The target, an archaeal phospholipid-binding protein of the PBP family: MKLSSPAFDDGDPIPEKHGYDFDNVSPPLAVEDVPDDAVSLALVVDDPDAKKPAGKVWNHWTVWNVDPATGEIAEGTTPTGATEGRNSYGNSGYGGPKPPDREHTYRFHLYALDTELALDRGSTTAELQEAMAEHVLAEAELRGTFEPR

The starting design, a 90-residue minibinder: QKYELFPQGLTEKEKEITKKGYELLDKFIEALENGEDDGSDEEQSEAFEKEVDAFFAEAVKENPELKENPDMIAFLRFNMYNIYYDFKRQ

Predicted complex (target, then binder):
């Protein structure tokens, strides 16, 4: 299974427009080689470099019950039928990078699951991770950087 | 309101902690503006980070219920860092 973006290469800078203080729109994503037995996908976007300035890993986007046939997620959209959780800004859906102190590396984690999840809208990343435990068929990661502005 | 608040409804205690956190931030901003903090850039930021750590450690120790809304605590801390470092970069 592979996760990529037409907007940036793995390990490269995320375009400014996806930052919290800019257009604050989710980057476009491409999904390939999903296991044939996958029933749903989940996506988690986080920042472990936020442990110093925020005291914890910062969640930027949490999505579940994505159709496993999804090949592309367009910029600024949520896949039809998918559910979004609460991010660390306290809002539903995507909230972009805003690193205060230095360049941070952001992780886009894709999970293929053998089930759909019965999580309420606005659930946290921790609640998603608990619910998808023992259901993960495959994982993929995409990384991007963002500098303080 | 001078600085951004956590977008969910805050309890009375959470509002008080937010106000005190931003008052601590303003102390550091004022010291930089007035030249009263004449340490190196590294010394200034180390002092800021150390006092922020102590502030949140004491706030949680005195008010254990704050652990029920960890996103508010992380949000306030994150904003204090963002504002402080934005000022230093100018």
């Amino acid at each position: 299974m592979k996760l990529s973006s037409p907007a940036f290469d793995d390990g490269d800078p995320i375009p400014e427009k996806h930052g919290y203080d800019f257009d604050n729109v989710s980057p476009p994503l491409a999904v390939e080689d999903v296991p044939d037995d996958a029933v749903s996908l989940a996506l988690v976007v986080d920042d472990p470099d936020a442990k110093k300035p925020a005291g914890k890993v910062w969640n930027h986007w949490t999505v579940w019950n994505v159709d496993p046939a999804t090949g592309e997620i367009a910029e600024g959209t949520t896949p039809t039928g998918a559910t979004e959780g609460r991010n660390s800004y306290g809002n539903s859906g995507y909230g972009g990078p805003k690193p205060p102190d230095r360049e941070h590396t952001y992780r886009f984690h894709l999970y293929a699951l053998d089930t759909e999840l019965a999580l309420d809208r606005g659930s946290t990343t921790a609640e998603l991770q608990e619910a998808m435990a023992e259901h993960v068929l495959a994982e993929a990661e995409l990384r991007g950087t963002f500098e303080p502005r | 309101q001078k600085y951004e608040l956590f977008p969910q409804g805050l309890t009375e205690k959470e509002k008080e902690i937010t106000k005190k956190g931003y008052e601590l931030l303003d102390k550091f901003i004022e010291a930089l503006e007035n030249g009263e903090d004449d340490g190196s850039d590294e010394e200034q930021s180390e002092a800021f980070e150390k006092e922020v750590d102590a502030f949140f450690a004491e706030a949680v120790k005195e008010n254990p219920e704050l652990k029920e809304n960890p996103d508010m605590i992380a949000f306030l801390r994150f904003n204090m860092y963002n504002i402080y470092y934005d000022f230093k970069r100018q």

The site consisted mostly of target loops. P53, A54, W58, Y89 and P100 offered nonpolar surface, bordered by the charged K52, K56, R86, K98 and D101. The binder laid helix 4 across this patch, with support from E49 in helix 2 and a loop bearing P7 and Q8. All structures and binding effects described here were inferred by computation rather than observed. Each variant was compared with the parent sequence, meaning the best design up to that point.

## Variant 1: D71E

Binder D71, in helix 4, formed salt bridges with target K56 and R86. The D71E variant was set against the parent sequence, and its predicted binding was superior. Glutamate kept the bridge to K56 but lost the one to R86. Its extra methylene may have let the carboxylate meet the lysine with less strain, although the contacts alone did not explain the gain. D71E was carried forward.

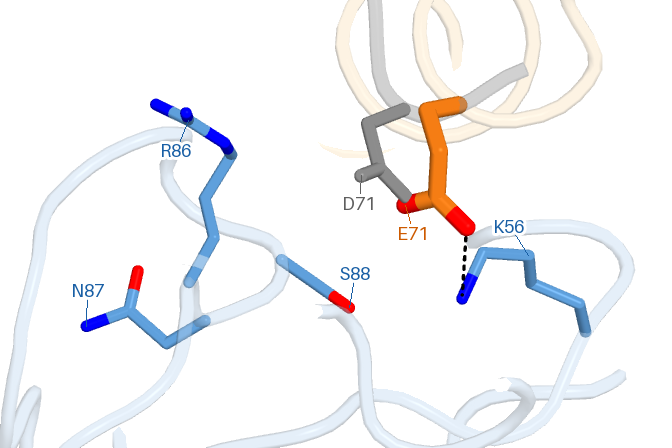
D71E, with the old side chain in gray, the new one in orange, and target K56, R86, N87 and S88 in blue. Here and below, any dashes link polar atoms that lie close in one sampled model; the text counts only contacts that most of the models share.

## Variant 2: F78A

Binder F78, midway along helix 4, rested against target A54, W58, Y89 and K98 and shared a backbone hydrogen bond with P53. Against the parent sequence, the F78A variant was predicted to bind more weakly. Alanine preserved the backbone bond, but its side chain reached only W58. A methyl group probably left empty much of the space that the ring had filled, and the substitution was dropped.

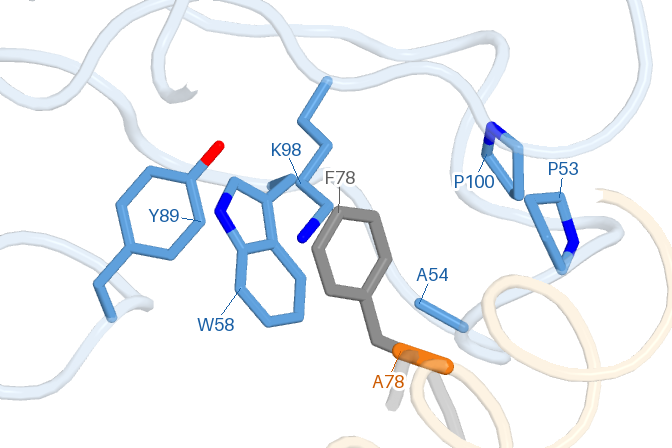
F78A among target P53, A54, W58, Y89, K98 and P100.

## Variant 3: E71R

E71R reversed the charge of the binder residue that paired with target K56. The computed outcome was negative for binding. The salt bridge disappeared, and arginine only grazed target Y89 and G90. A positive side chain probably suited the neighborhood of target K56 and R86 less well than either acid. The parent sequence kept E71.

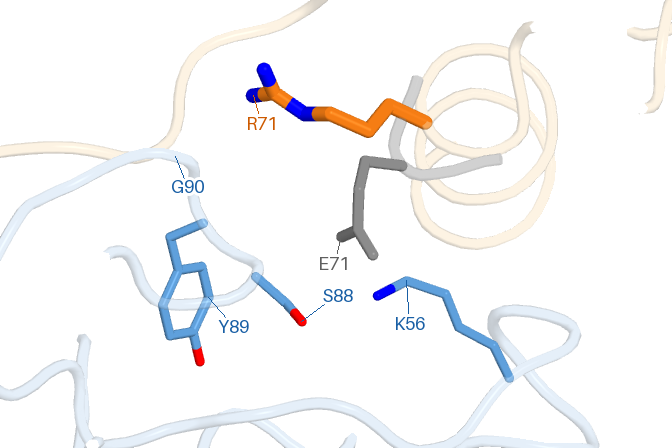
E71R near target K56, S88, Y89 and G90.

## Variant 4: F78Y and Y85T

This variant combined F78Y, at the ring lying against target A54, W58, Y89 and K98, with Y85T, farther along helix 4 at a ring covering target P100 and D101. Its modelled binding proved far inferior to that of the parent sequence, and the pair was discarded.

Y78 formed a hydrogen bond to the target backbone at K98, and T85 formed one at P100 but no longer touched D101. Binder R77 lost its bond to the backbone of target K52. The new polar contacts may have been poor compensation for the broad ring at position 85, though neither substitution was tested alone.

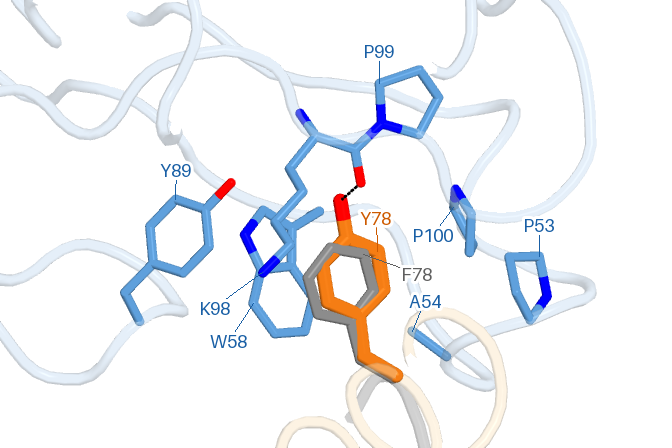
F78Y with target P53, A54, W58, Y89 and K98 to P100.

## Variant 5: F75K

F75K replaced a helix 4 ring that made only glancing contact with target W58 and Y89. Variant and parent sequence were predicted to bind about equally. Lysine brushed target S88, Y89 and G90. Its long aliphatic stem may have stood in for the ring at this peripheral position, leaving the charge in water. F75 was retained.

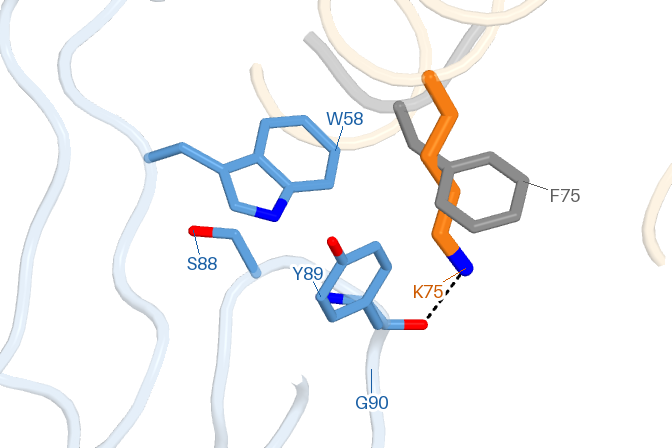
F75K beside target W58, S88, Y89 and G90.

## Variant 6: F75A and Y81Q

F75A removed the ring skirting target W58 and Y89, while Y81Q replaced another helix 4 ring, which lay against target P53 and P100. Computed against the parent sequence, the pair was unfavorable for binding and was not kept.

A75 scarcely reached W58, whereas Q81 still met both prolines. Binder R77 and F78 lost their hydrogen bonds to the target backbone at K52 and P53. Removing both rings may have altered the seating of the helix, but the cost could not be assigned to either substitution.

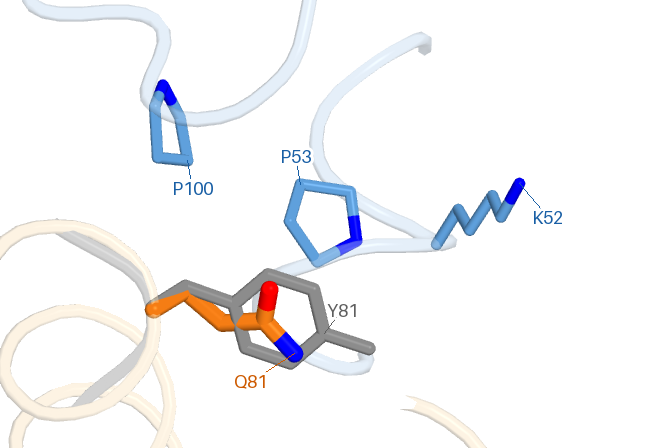
Y81Q facing target K52, P53 and P100.

## Variant 7: I73L and F78Y

I73L changed a helix 4 residue with no persistent target contact, and F78Y added a hydroxyl to the ring touching target A54, W58, Y89 and K98. Set against the parent sequence, this variant showed superior predicted binding.

L73 also stayed clear of the target. Y78 retained the contacts with A54, W58 and Y89 and the backbone bond with target P53, and added a hydrogen bond to the backbone of K98. Tyrosine may have satisfied a polar group while still filling the site, but an indirect effect of leucine on the helix was also possible. Both substitutions were carried forward, and the result cast suspicion on Y85T in variant 4.

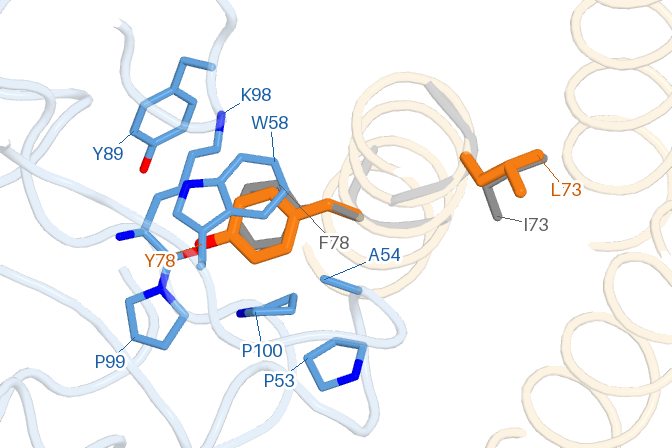
F78Y and I73L, shown with target P53, A54, W58, Y89 and K98 to P100.

## Variant 8: F75V

In the new parent sequence, binder F75 leaned on target Y89. The F75V variant was expected to bind more weakly than that parent. Valine made no lasting target contact, and binder E49 exchanged its salt bridge with target K52 for one with R102. Since lysine had been tolerated, valine probably lacked the necessary reach, and its β-branched shape is also less suited to a helix. F75 stayed.

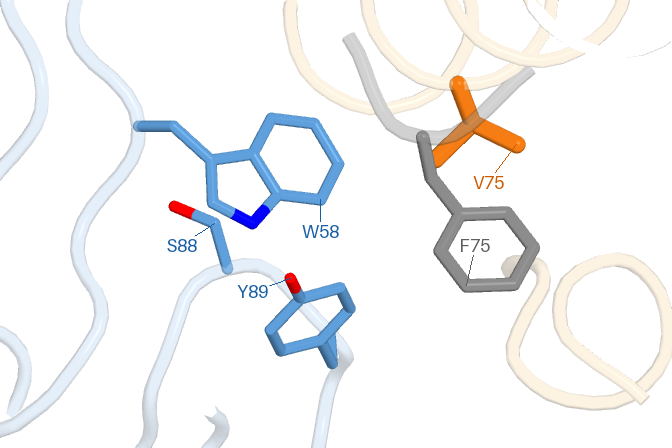
F75V next to target W58, S88 and Y89.

## Variant 9: R77D

R77D put a short acid in place of the helix 4 arginine that stretched along target P53, A54 and G55. The calculated effect on binding was negative. Aspartate touched only P53, and the salt bridges from binder E49 and E71 to target K52 and K56 were lost. Arginine's length probably mattered for covering this loop, although charge could also have contributed. The parent sequence was unchanged.

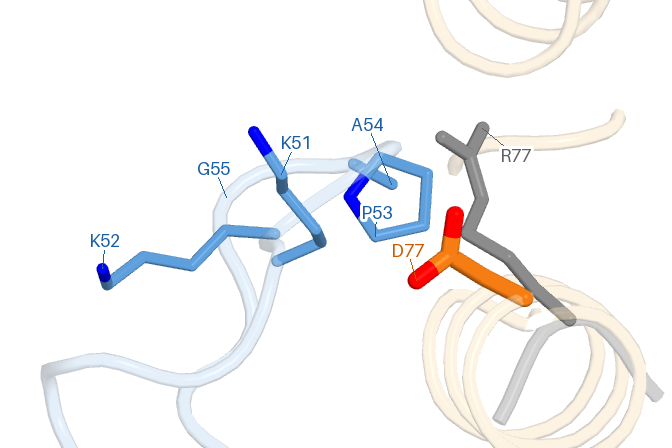
R77D alongside target K51, K52, P53, A54 and G55.

## Variant 10: Q8G and Y78F

Q8G removed a binder loop side chain that lightly touched target R86 and G90, and Y78F took the hydroxyl from the residue bonded to the backbone of target K98. In predicted binding, the variant was essentially indistinguishable from the parent sequence.

G8 had no stable contact. F78 lost the hydrogen bond to K98 but still nestled among target A54, W58, Y89 and K98. Unless the substitutions offset each other, this suggested that the ring mattered more than its hydroxyl. Neither was adopted.

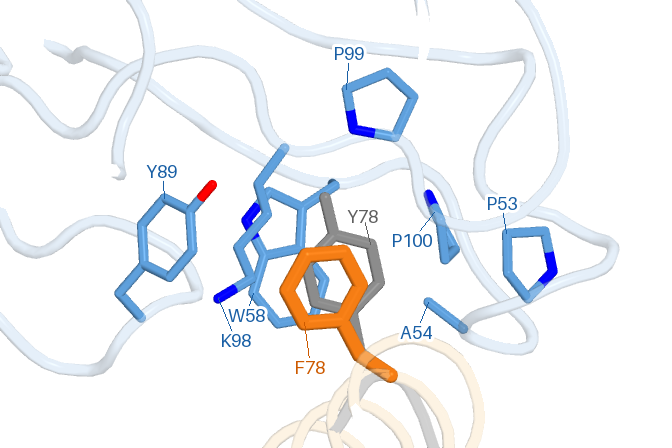
Y78F amid target P53, A54, W58, Y89 and K98 to P100.

## Variant 11: E49D and R77G

E49D shortened the helix 2 acid paired with target K52, and R77G deleted the side chain covering target P53, A54 and G55. Relative to the parent sequence, the variant was predicted to bind far more weakly, and it was set aside.

D49 merely skimmed target K51, and G77 made no steady contact. Binder A74 and Y78 both lost touch with target A54, and Y78 lost its backbone bond with P53. The hold on this whole target segment seemed to have loosened, perhaps also because glycine destabilizes helices, but the share of each substitution was unresolved.

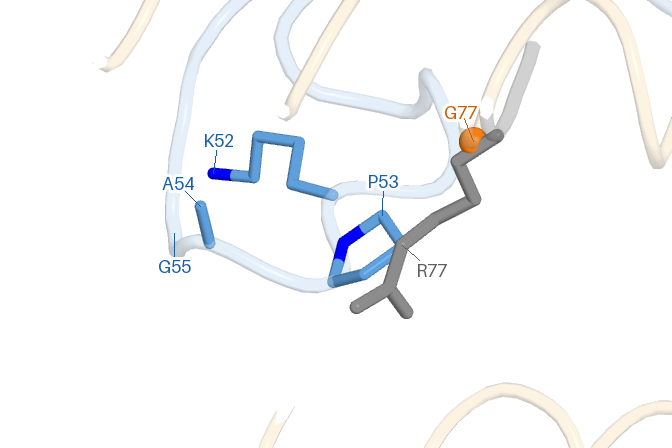
R77G opposite target K52, P53, A54 and G55.

## Variant 12: Y81V

Y81V reduced the binder side chain lying against target P53 and P100. The computed outcome was about flat for binding. Valine still touched both prolines, although a few contacts elsewhere lapsed, including the backbone bond between binder Y78 and target P53. A smaller nonpolar group apparently sufficed here. The parent sequence kept Y81.

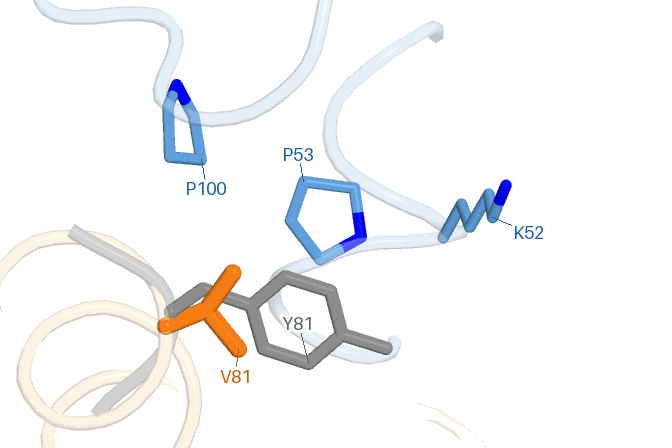
Y81V with target K52, P53 and P100.

## Variant 13: E49D and R89F

E49D again shortened the partner of target K52, this time together with R89F at the end of helix 4, where arginine was hydrogen-bonded to the backbone of target P100. Measured by prediction against the parent sequence, binding was inferior.

D49 preserved the salt bridge, whereas F89 lost the hydrogen bond and only brushed target P100 and D101. The contacts pointed toward R89F, whose ring could not replace arginine as a donor, but a cost from E49D was not excluded. Neither substitution was kept.

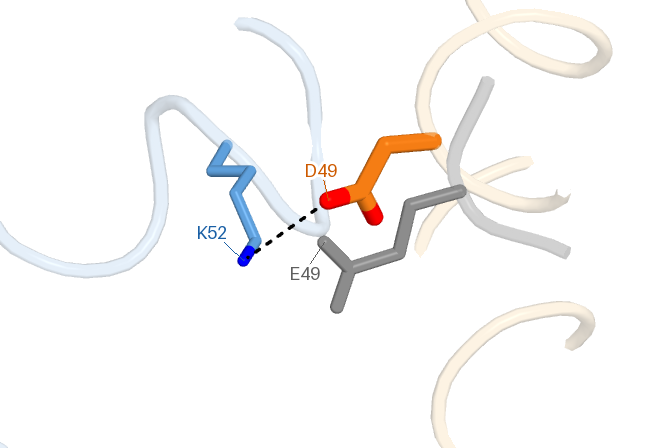
E49D beside target K52.

## Variant 14: Q8F

Q8F placed an aromatic ring at the binder loop position that grazed target R86 and G90. The variant and the parent sequence were modelled as binding about the same. Phenylalanine found no regular partner on the target, which probably explained why the added nonpolar surface brought no benefit. Q8 remained.

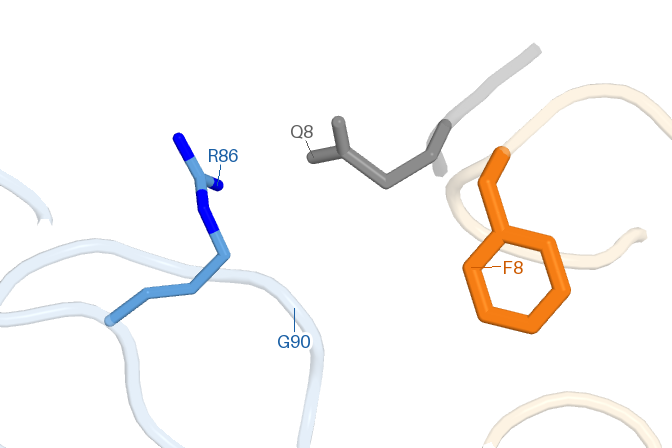
Q8F near target R86 and G90.

## Variant 15: R89M

R89M changed only the binder arginine that bonded to the backbone of target P100. The computed effect was strongly negative for binding. Methionine made just fleeting contact with target P100 and P148. Like phenylalanine, it lacked a side-chain donor for a backbone carbonyl, and losing the positive charge near target D101 may also have hurt. The contacts did not explain why the penalty exceeded that of variant 13. R89 was retained.

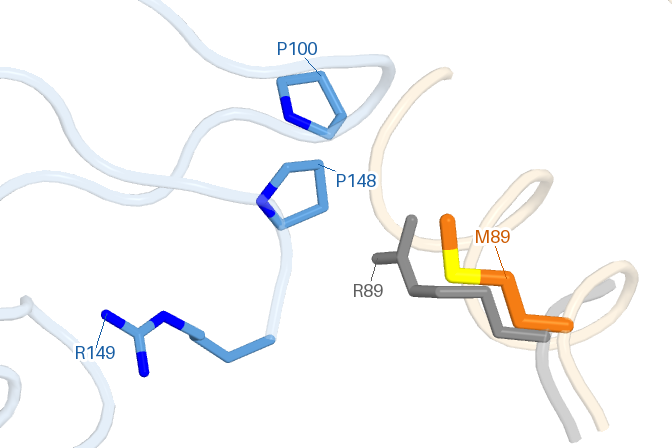
R89M with target P100, P148 and R149.

## Variant 16: F6Y

F6Y added a hydroxyl to a binder loop residue that had no sustained contact with the target. When the variant was set against the parent sequence, its predicted binding was superior. Y6 settled against target G90, where the absence of a side chain leaves the backbone accessible. The slightly longer, more polar residue may have suited that surface, although no hydrogen bond from it was evident. F6Y was carried forward.

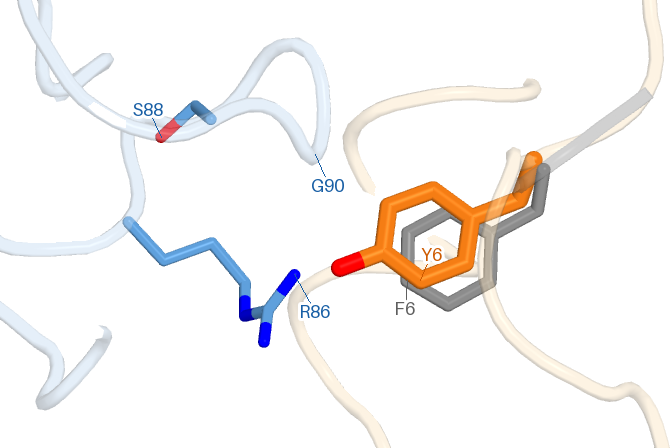
F6Y beside target R86, S88 and G90.

## The resulting design

The best design overall carried F6Y, D71E, I73L and F78Y. It was predicted to bind far better than the starting design, and its interface was modelled with confidence.

Its sequence: QKYELYPQGLTEKEKEITKKGYELLDKFIEALENGEDDGSDEEQSEAFEKEVDAFFAEAVKENPELKENPEMLAFLRYNMYNIYYDFKRQ

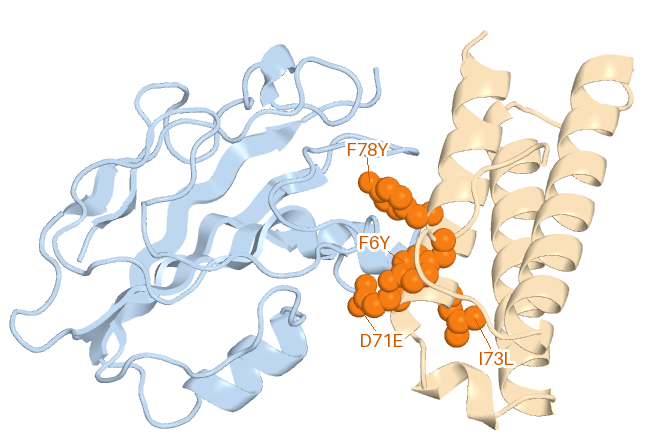
The whole final complex, with the target in pale blue, the binder in pale orange, and the side chains that differ from the start as orange spheres.

The predictions favored an interface carried by binder helix 4. Position 78 needed an aromatic ring against target A54, W58 and Y89, with tyrosine offering an extra hydrogen bond of uncertain value. Arginine was preferred at 77, to lie along target P53 to G55, and at 89, to reach the backbone of target P100. Glutamate at 71 was the best partner tried for target K56. At the margin, binder Y6 added contact with target G90, while the case for keeping binder Y85 and E49 rested on their contacts and on paired substitutions.

Binder position 75 accepted a long side chain, aromatic or not, position 81 accepted a smaller nonpolar one, and position 8 appeared permissive. The predictions argued against a positive charge at 71, valine at 75, short side chains at 77 or 78, and nonpolar replacements for the arginine at 89.